# Nanobody variants against a Nostocales DUF4327 protein

The nanobody covered a mostly helical surface of a DUF4327 domain-containing protein from Nostocales, where exposed tryptophan and leucine side chains lay among charged residues and neighbouring loops. All structures and binding effects described here were predicted by computation, with no experimental measurements.

Target sequence: MIQQVIHPMVKLQRNVQSLVESNIIKPNDRIWKIALLYGDEWQHWKQELLDFGFSTQDPIGDLLAVEKWDDD

Starting nanobody (VHH): QVQLQESGGGLVQAGGSLRLSCAASAALSSIAAVGWYRQAPGKERAAAAAAYSGGPDYAADSVKGRFTISRDNAKNTVYLQMNSLKPEDTAVYYCAAILWSNLDSIYWGQGTQVTVSS

Folding the sequences together gives this model.
Amino acid sequence: MIQQVIHPMVKLQRNVQSLVESNIIKPNDRIWKIALLYGDEWQHWKQELLDFGFSTQDPIGDLLAVEKWDDD
Amino acid sequence: QVQLQESGGGLVQAGGSLRLSCAASAALSSIAAVGWYRQAPGKERAAAAAAYSGGPDYAADSVKGRFTISRDNAKNTVYLQMNSLKPEDTAVYYCAAILWSNLDSIYWGQGTQVTVSS
């Protein structure tokens, strides 16, 4: 049995998907719009996004479309 | 860069109202989004309300219907109107902003204390 390990970026995706489903943000909104919802944690998540090649000006839909996160 | 300065905090009885002010050192047209955060004793700082240029506005469930963000462009000031205050609203309140010129960063004010007595 393979134990499931939740990648940190999957946690971000799930939280952002929940915000979309609640109509707080839209998939066509740019990623920077989540910053005020994360507050003090935003610097951490911003750096993770940049490390994976995102810009905060990319659409949120691009973040939500990622199916697999590689650390390499 | 922007400097944000909060004012209007103080002591108020439960059920009362306060209006917090956040004076910005730049024109409000340069601000893409503004938010109000609060940090209760022993807790992490958390978002209470936010307003984006062009909308929509956000409010945490704990303050929905009671807190409203407004602005005065002539004074470069954003307000948080807090009504029907409860003891659990006691916190240091912070203004925060995102500028169009630097969408990657949140600029923080220094905080103002709000104390709601029962």

Residues are numbered sequentially along each chain, without an antibody numbering scheme. Target residues are labelled as such, and all others belong to the nanobody. Each variant was built on and compared with the parent, the best design up to that point.

At the start, CDR1 touched target W32 and L36, CDR2 lay against target I24, W32, K33, L36 and L37, and CDR3 stretched from target W32 to target K46, T56 and Q57. In the framework, Y37 hydrogen-bonded to the backbone of target L36, and R45 formed a salt bridge with target D40.

## Y52W/S53D/D104Y

Y52W/S53D/D104Y was a better predicted binder and became the parent. In CDR2, W52 kept the tyrosine's contacts with target W32 and K33 and also reached target L37, while position 53 still made no steady contact. In CDR3, D104 had hydrogen-bonded to target K46 and T56. Y104 instead packed against both and against target L50, with its backbone bonded to target W42. L103 gained a backbone hydrogen bond to target T56. The larger rings plausibly buried more nonpolar surface, although their separate effects were unknown.

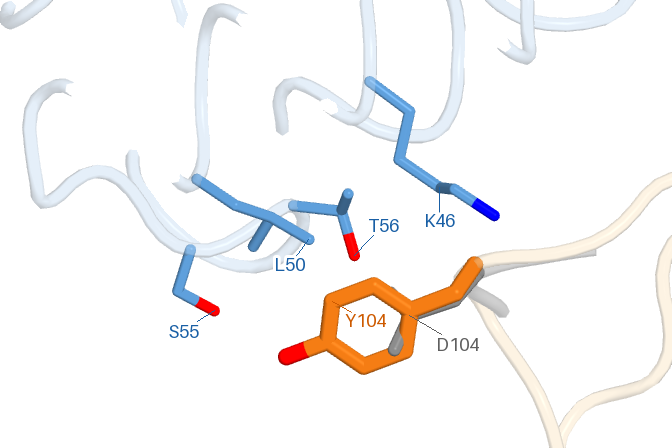
D104Y beside target K46, L50, S55 and T56, with the old side chain gray, the new one orange and target residues blue. Each close-up shows one of several predicted models, with close polar atoms joined by dashes; only those that persist from model to model count as bonds in the text.

## L103P/S105Y

With L103P/S105Y, both in CDR3, predicted affinity decreased sharply. P103 still touched target W32 but lost the packing on target Q57 and the backbone bond to target T56, consistent with proline having no amide hydrogen to donate. S105 had grazed target K46, and Y105 found no steady partner.

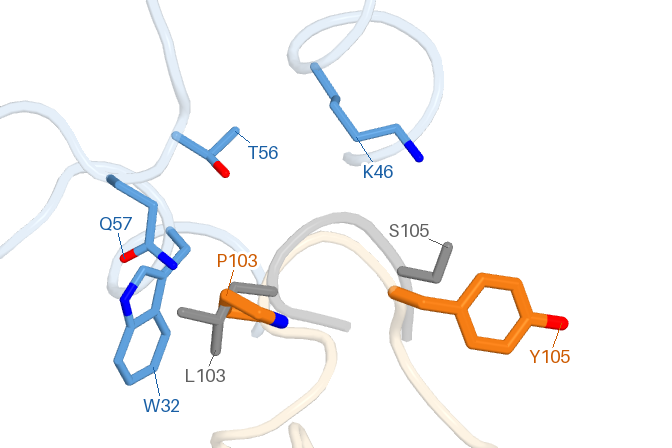
L103P and S105Y with target W32, K46, T56 and Q57.

## W52F/L103V/I106P

W52F/L103V/I106P greatly underperformed in silico, and no reliable complex was modelled. The parent's I106, in CDR3, had packed against target A35, L36, G39 and W42. Proline there may have distorted the loop, while the smaller F52 and V103 offered less surface to target W32.

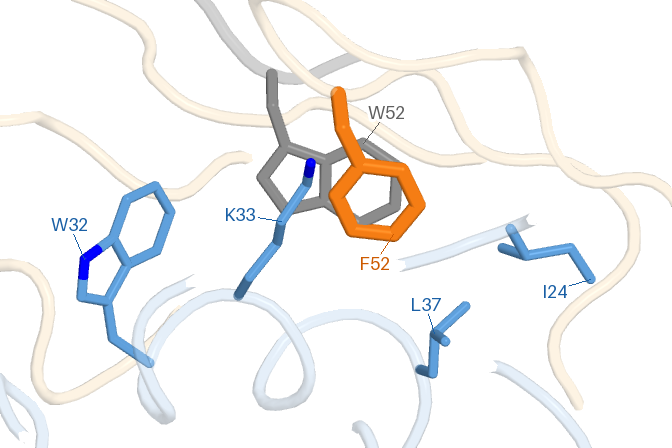
W52F with target I24, W32, K33 and L37.

## A50R/Y104K

A50R/Y104K was a far poorer predicted binder, with no dependable placement on the target. A50 in CDR2 had rested on target L36, a poor partner for a long, charged arginine. K104 may also have been repelled by target K46, against which the tyrosine had packed.

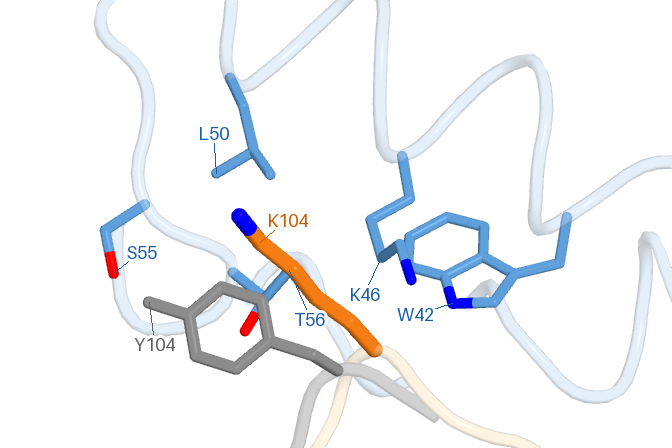
Y104K laid onto the parent's pose, with target W42, K46, L50, S55 and T56.

## N102D/S105N

For N102D/S105N in CDR3, predicted affinity increased, and both substitutions were carried forward. N105 hydrogen-bonded to target K46, which serine had only brushed, probably because the longer amide could reach the lysine. Position 102 had no steady contact before or after, so its contribution was unclear.

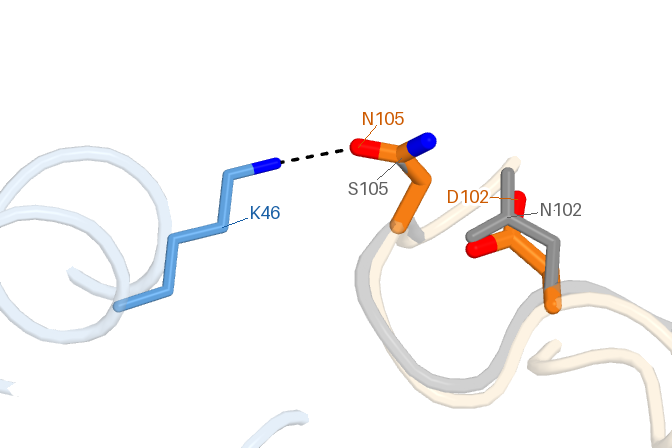
S105N and N102D with target K46.

## I98W/L103N

I98W/L103N was predicted to be strongly deleterious and gave no trustworthy binding mode. I98 in CDR3 had fitted against target W32 and L36, where tryptophan may have been too bulky. N103 put a polar amide where leucine had covered target W32.

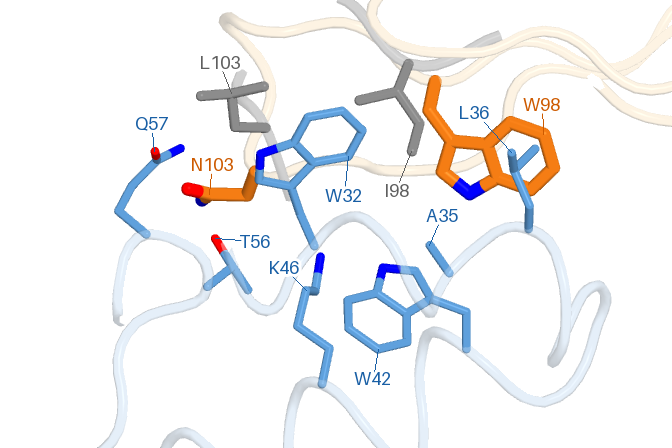
I98W and L103N with target W32, A35, L36, W42, K46, T56 and Q57.

## Y58K/Y104F

Y58K/Y104F underperformed the parent in silico. In CDR2, K58 hydrogen-bonded to the backbone of target I24 but gave up the tyrosine's packing on target I24 and L37, probably a poor trade at a nonpolar patch. F104 kept the contacts of Y104. However, A50 left target L36, and L103 lost its hold on target T56 and Q57.

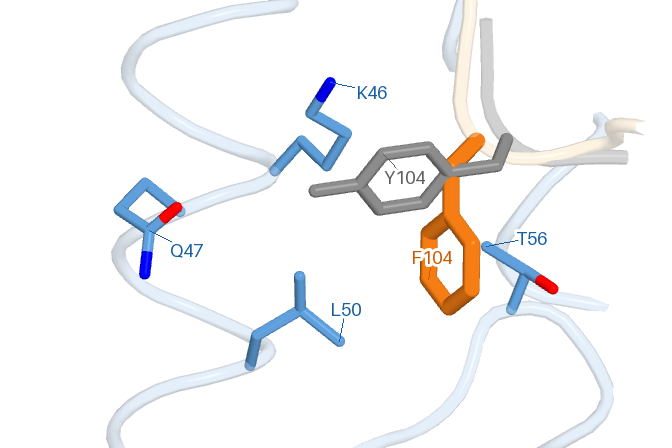
Y104F with target K46, Q47, L50 and T56.

## W52Y/Y104D

Restoring two starting residues with W52Y/Y104D gave a poorer predicted binder. Y52 kept target K33 and touched target L36 but lost target W32 and L37. D104 hydrogen-bonded to target W42, K46 and T56 without covering target L50, and L103 again lost target T56 and Q57. The polar contacts, including a new one from N105 to target Q43, apparently did not replace the aromatic packing.

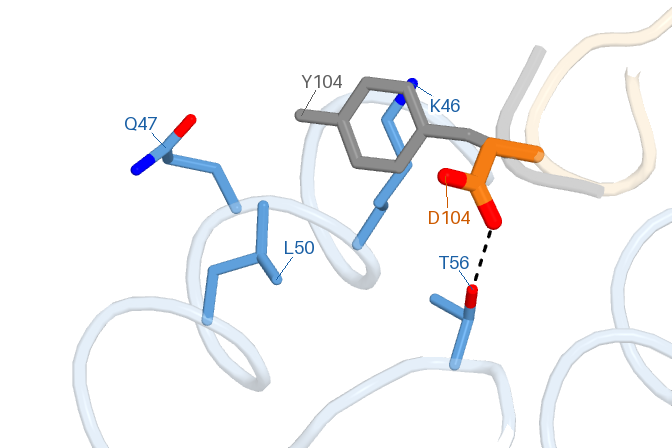
Y104D with target K46, Q47, L50 and T56.

## L103P/Y104R

L103P/Y104R lowered predicted affinity greatly, leaving no credible model of the complex. Proline could not supply the backbone bond to target T56, and arginine would have brought positive charge near target K46. Either could have been responsible.

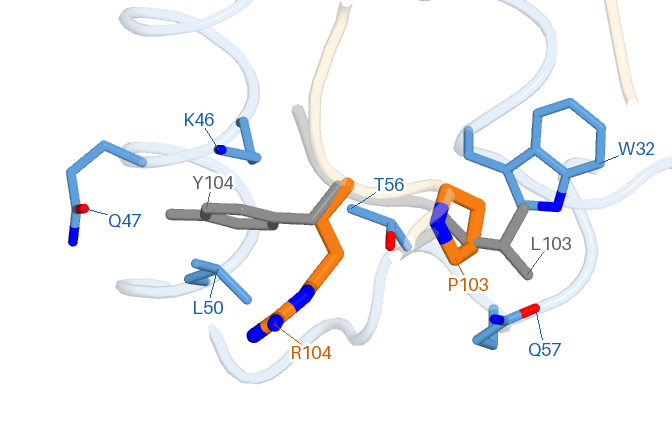
Y104R and L103P with target W32, K46, Q47, L50, T56 and Q57.

## W52Y/Y104F

W52Y/Y104F was predicted to be deleterious. F104 packed more widely than tyrosine, adding target I31, W32, W42 and S55. Yet Y52 fell short of target L37, A33 and A50 lost target L36, and L103 packed on target T56 instead of bonding to it. The extra local contact may have come at the cost of the overall fit.

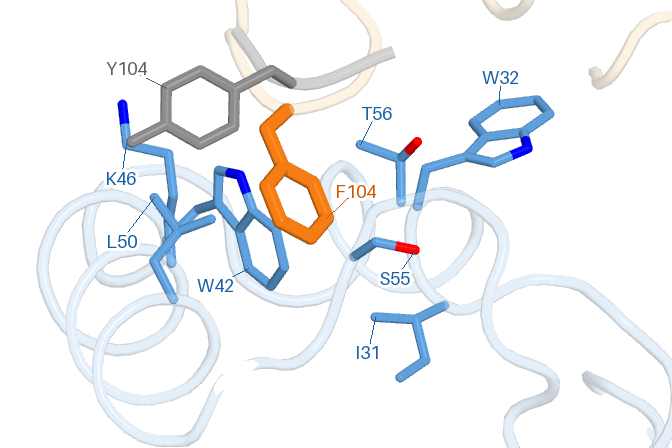
Y104F with target I31, W32, W42, K46, L50, S55 and T56.

## I98M/I106L

I98M/I106L, both in CDR3, outperformed the parent in silico and replaced it. M98 stayed on target W32 and exchanged target L36 for A35, while L106 kept the isoleucine's partners. Elsewhere, W52 gained target L36 and Y104 hydrogen-bonded to target Q47. Removing branching next to the backbone may have let the loop settle more closely against the helices.

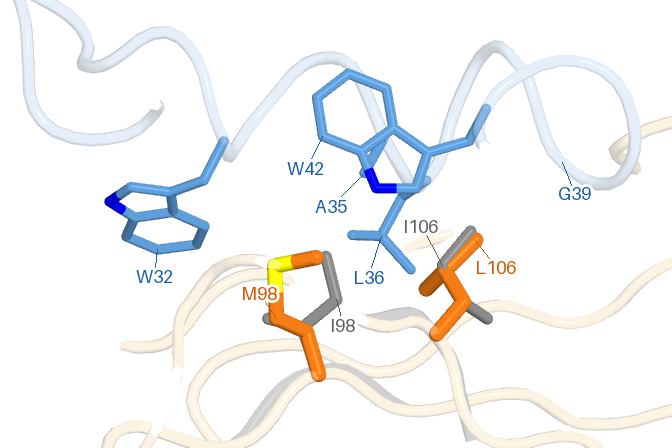
I106L and I98M with target W32, A35, L36, G39 and W42.

## V34L/G35M/W52V

V34L/G35M/W52V was a much poorer predicted binder. In CDR1, V34 and G35 had only skimmed target L36. L34 made no steady contact, and M35 packed on that leucine while L106 lost it. V52 retained only packing on target K33, suggesting that valine was too small to span the tryptophan's site.

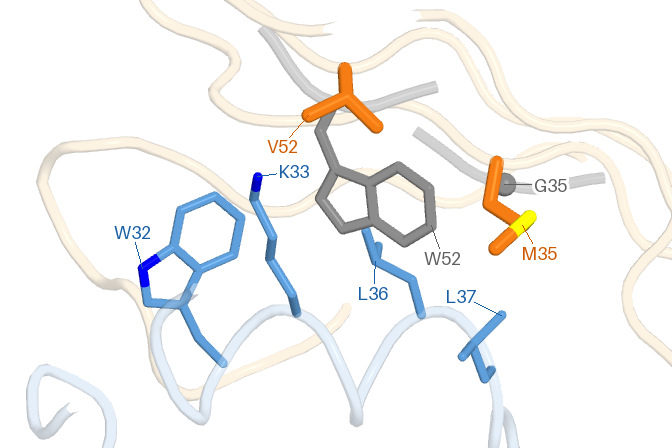
W52V and G35M with target W32, K33, L36 and L37.

## Y104W/N105G

Predicted affinity decreased with Y104W/N105G. W104 spread over target W42, K46, L49, L50, S55 and T56 but lacked the bond to target Q47, and G105 lost the bond to target K46. L103 also lost its bond to target T56 and its packing on target Q57. Broader burial apparently did not make up for these interactions.

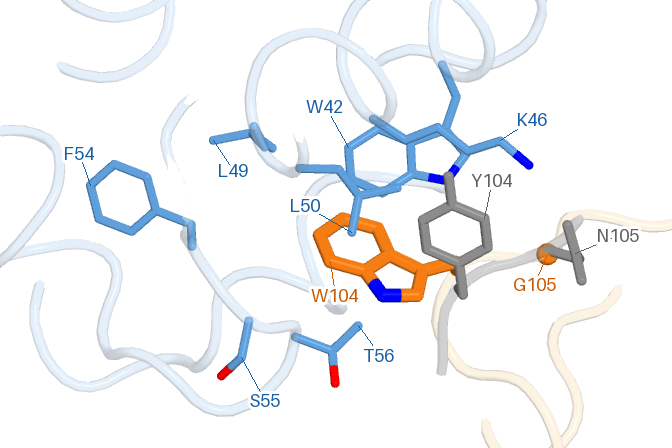
Y104W and N105G with target W42, K46, L49, L50, F54, S55 and T56.

## G55F/L106F

G55F/L106F underperformed by a wide margin in silico. In CDR2, F55 packed on target D29 and K33, where glycine had made only a glancing contact with the lysine. F106 kept target L36 but lost target A35, G39 and W42, so the rigid ring may have fitted this site poorly.

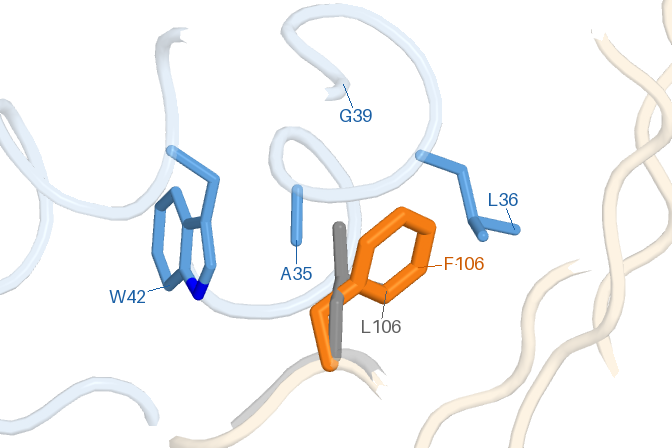
L106F with target A35, L36, G39 and W42.

## V34M/W52D

V34M/W52D was predicted to be highly deleterious. M34, like valine, hardly met target L36. D52 formed a salt bridge with target K33 but lost the bond to its backbone and the packing on target W32, L36 and L37. L106 also left target L36. An exposed ion pair was probably a weak replacement for the ring.

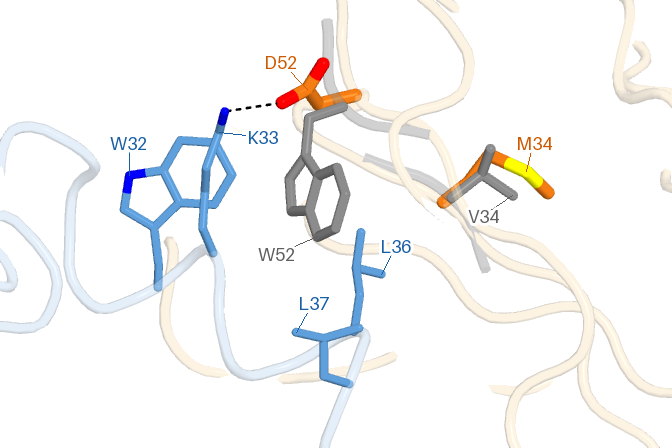
W52D and V34M with target W32, K33, L36 and L37.

## L103I/L106I

The isomer swaps L103I/L106I produced a large decrease in predicted affinity. Both side chains kept their packing partners, but position 103 lost its backbone bond to target T56, Y104 its bond to target Q47, and W52 its contact with target L36. Branching near the backbone may have shifted CDR3, though the contacts only partly explained so large a drop.

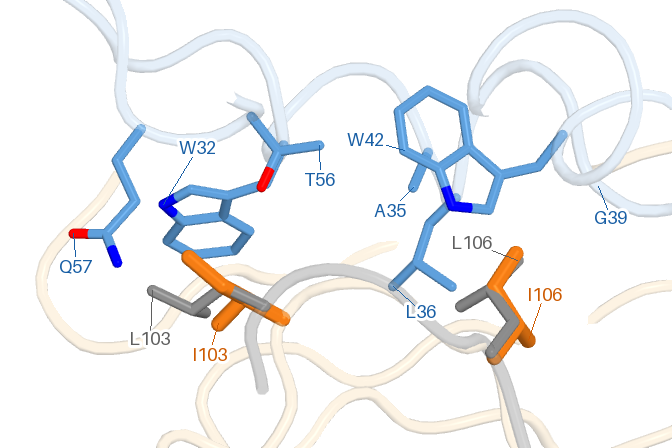
L106I and L103I with target W32, A35, L36, G39, W42, T56 and Q57.

## A50Y/N105D

A50Y/N105D was predicted to be neutral, and the parent was retained. Y50 packed on target L36 and L37, where alanine now made little contact, and D105 turned the hydrogen bond with target K46 into a salt bridge. However, Y58 lost target I24 and L37, and W52 traded target W32 for I25. Gains and losses may have cancelled.

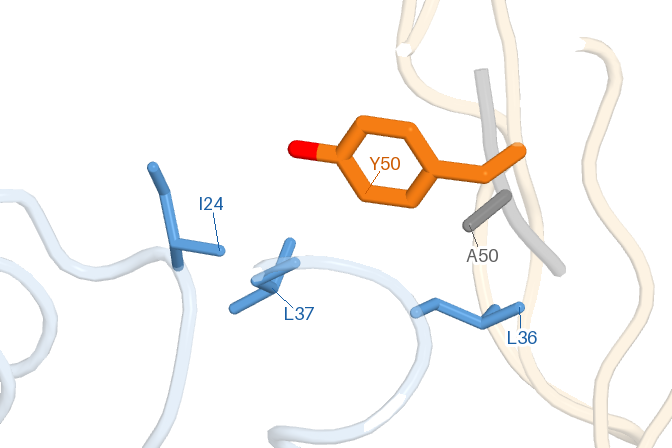
A50Y with target I24, L36 and L37.

## A32G/L106F

A32G/L106F yielded a far poorer predicted binder. Removing the methyl group from A32 in CDR1 nearly abolished its contact with target W32. F106 kept all the leucine's partners here, and Y104 exchanged its bond to target Q47 for a backbone bond to target K46. These modest changes did not clearly account for the size of the loss.

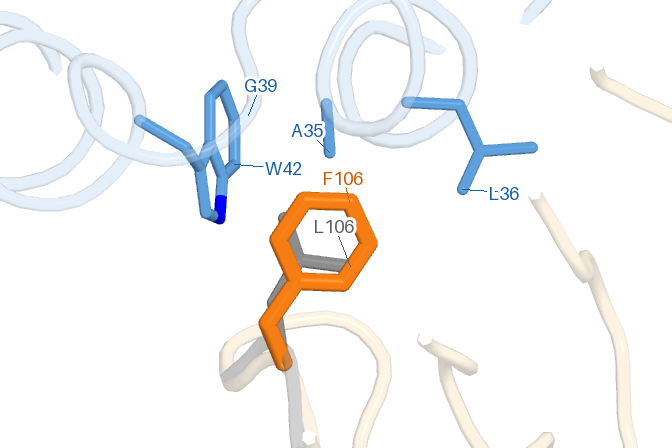
L106F with target A35, L36, G39 and W42.

## G35F/L106F

With G35F/L106F, predicted affinity fell steeply. F35 packed on target L36, which glycine had scarcely reached, but A33, Y37 and F106 all lost their packing there. F106 also lost target G39, and W52 lost target L37. The added rings probably crowded out their neighbours.

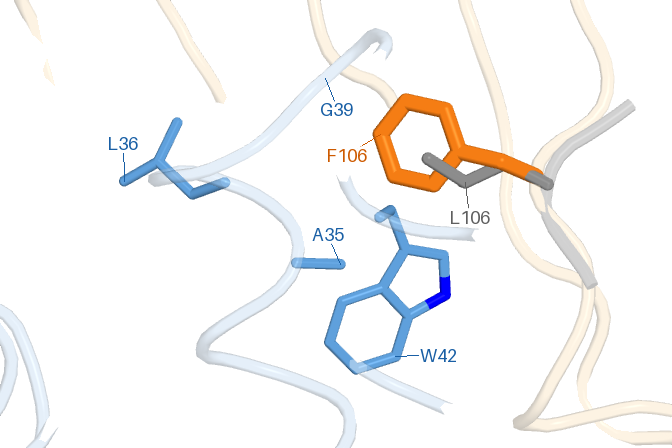
L106F with target A35, L36, G39 and W42.

## Final design

The best design combined Y52W/S53D/I98M/N102D/D104Y/S105N/I106L. It was a far better predicted binder than the starting nanobody, and its interface was modelled with confidence.

Final sequence: QVQLQESGGGLVQAGGSLRLSCAASAALSSIAAVGWYRQAPGKERAAAAAAWDGGPDYAADSVKGRFTISRDNAKNTVYLQMNSLKPEDTAVYYCAAMLWSDLYNLYWGQGTQVTVSS

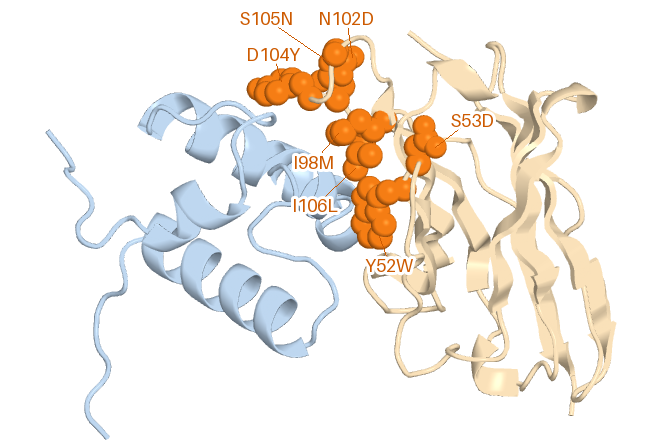
The whole final complex, with the target pale blue, the nanobody pale orange and side chains that differ from the start as orange spheres.

## What the target wants from a binder

The predictions favored close nonpolar packing around target W32, A35, L36 and L37. This came from tryptophan at 52, tyrosine at 58, methionine at 98 and leucine at 106, supported by A32, A33 and W100. Framework Y37, R45 and W108 held the edge from target L36 to D40.

In CDR3, the predictions favored leucine at 103, with its backbone bonded to target T56, and tyrosine at 104, packed on target K46 and bonded to target Q47. Position 105 suited a hydrogen-bond acceptor for target K46, either asparagine or possibly aspartate.

Changes to avoid were any tested replacement of L103, small side chains at 52, bulk at 35, positive charge at 104, and phenylalanine or proline at 106. Substitutions were always made in combination, so these preferences remain inferences. Added contacts often failed to raise predicted affinity when existing ones were displaced.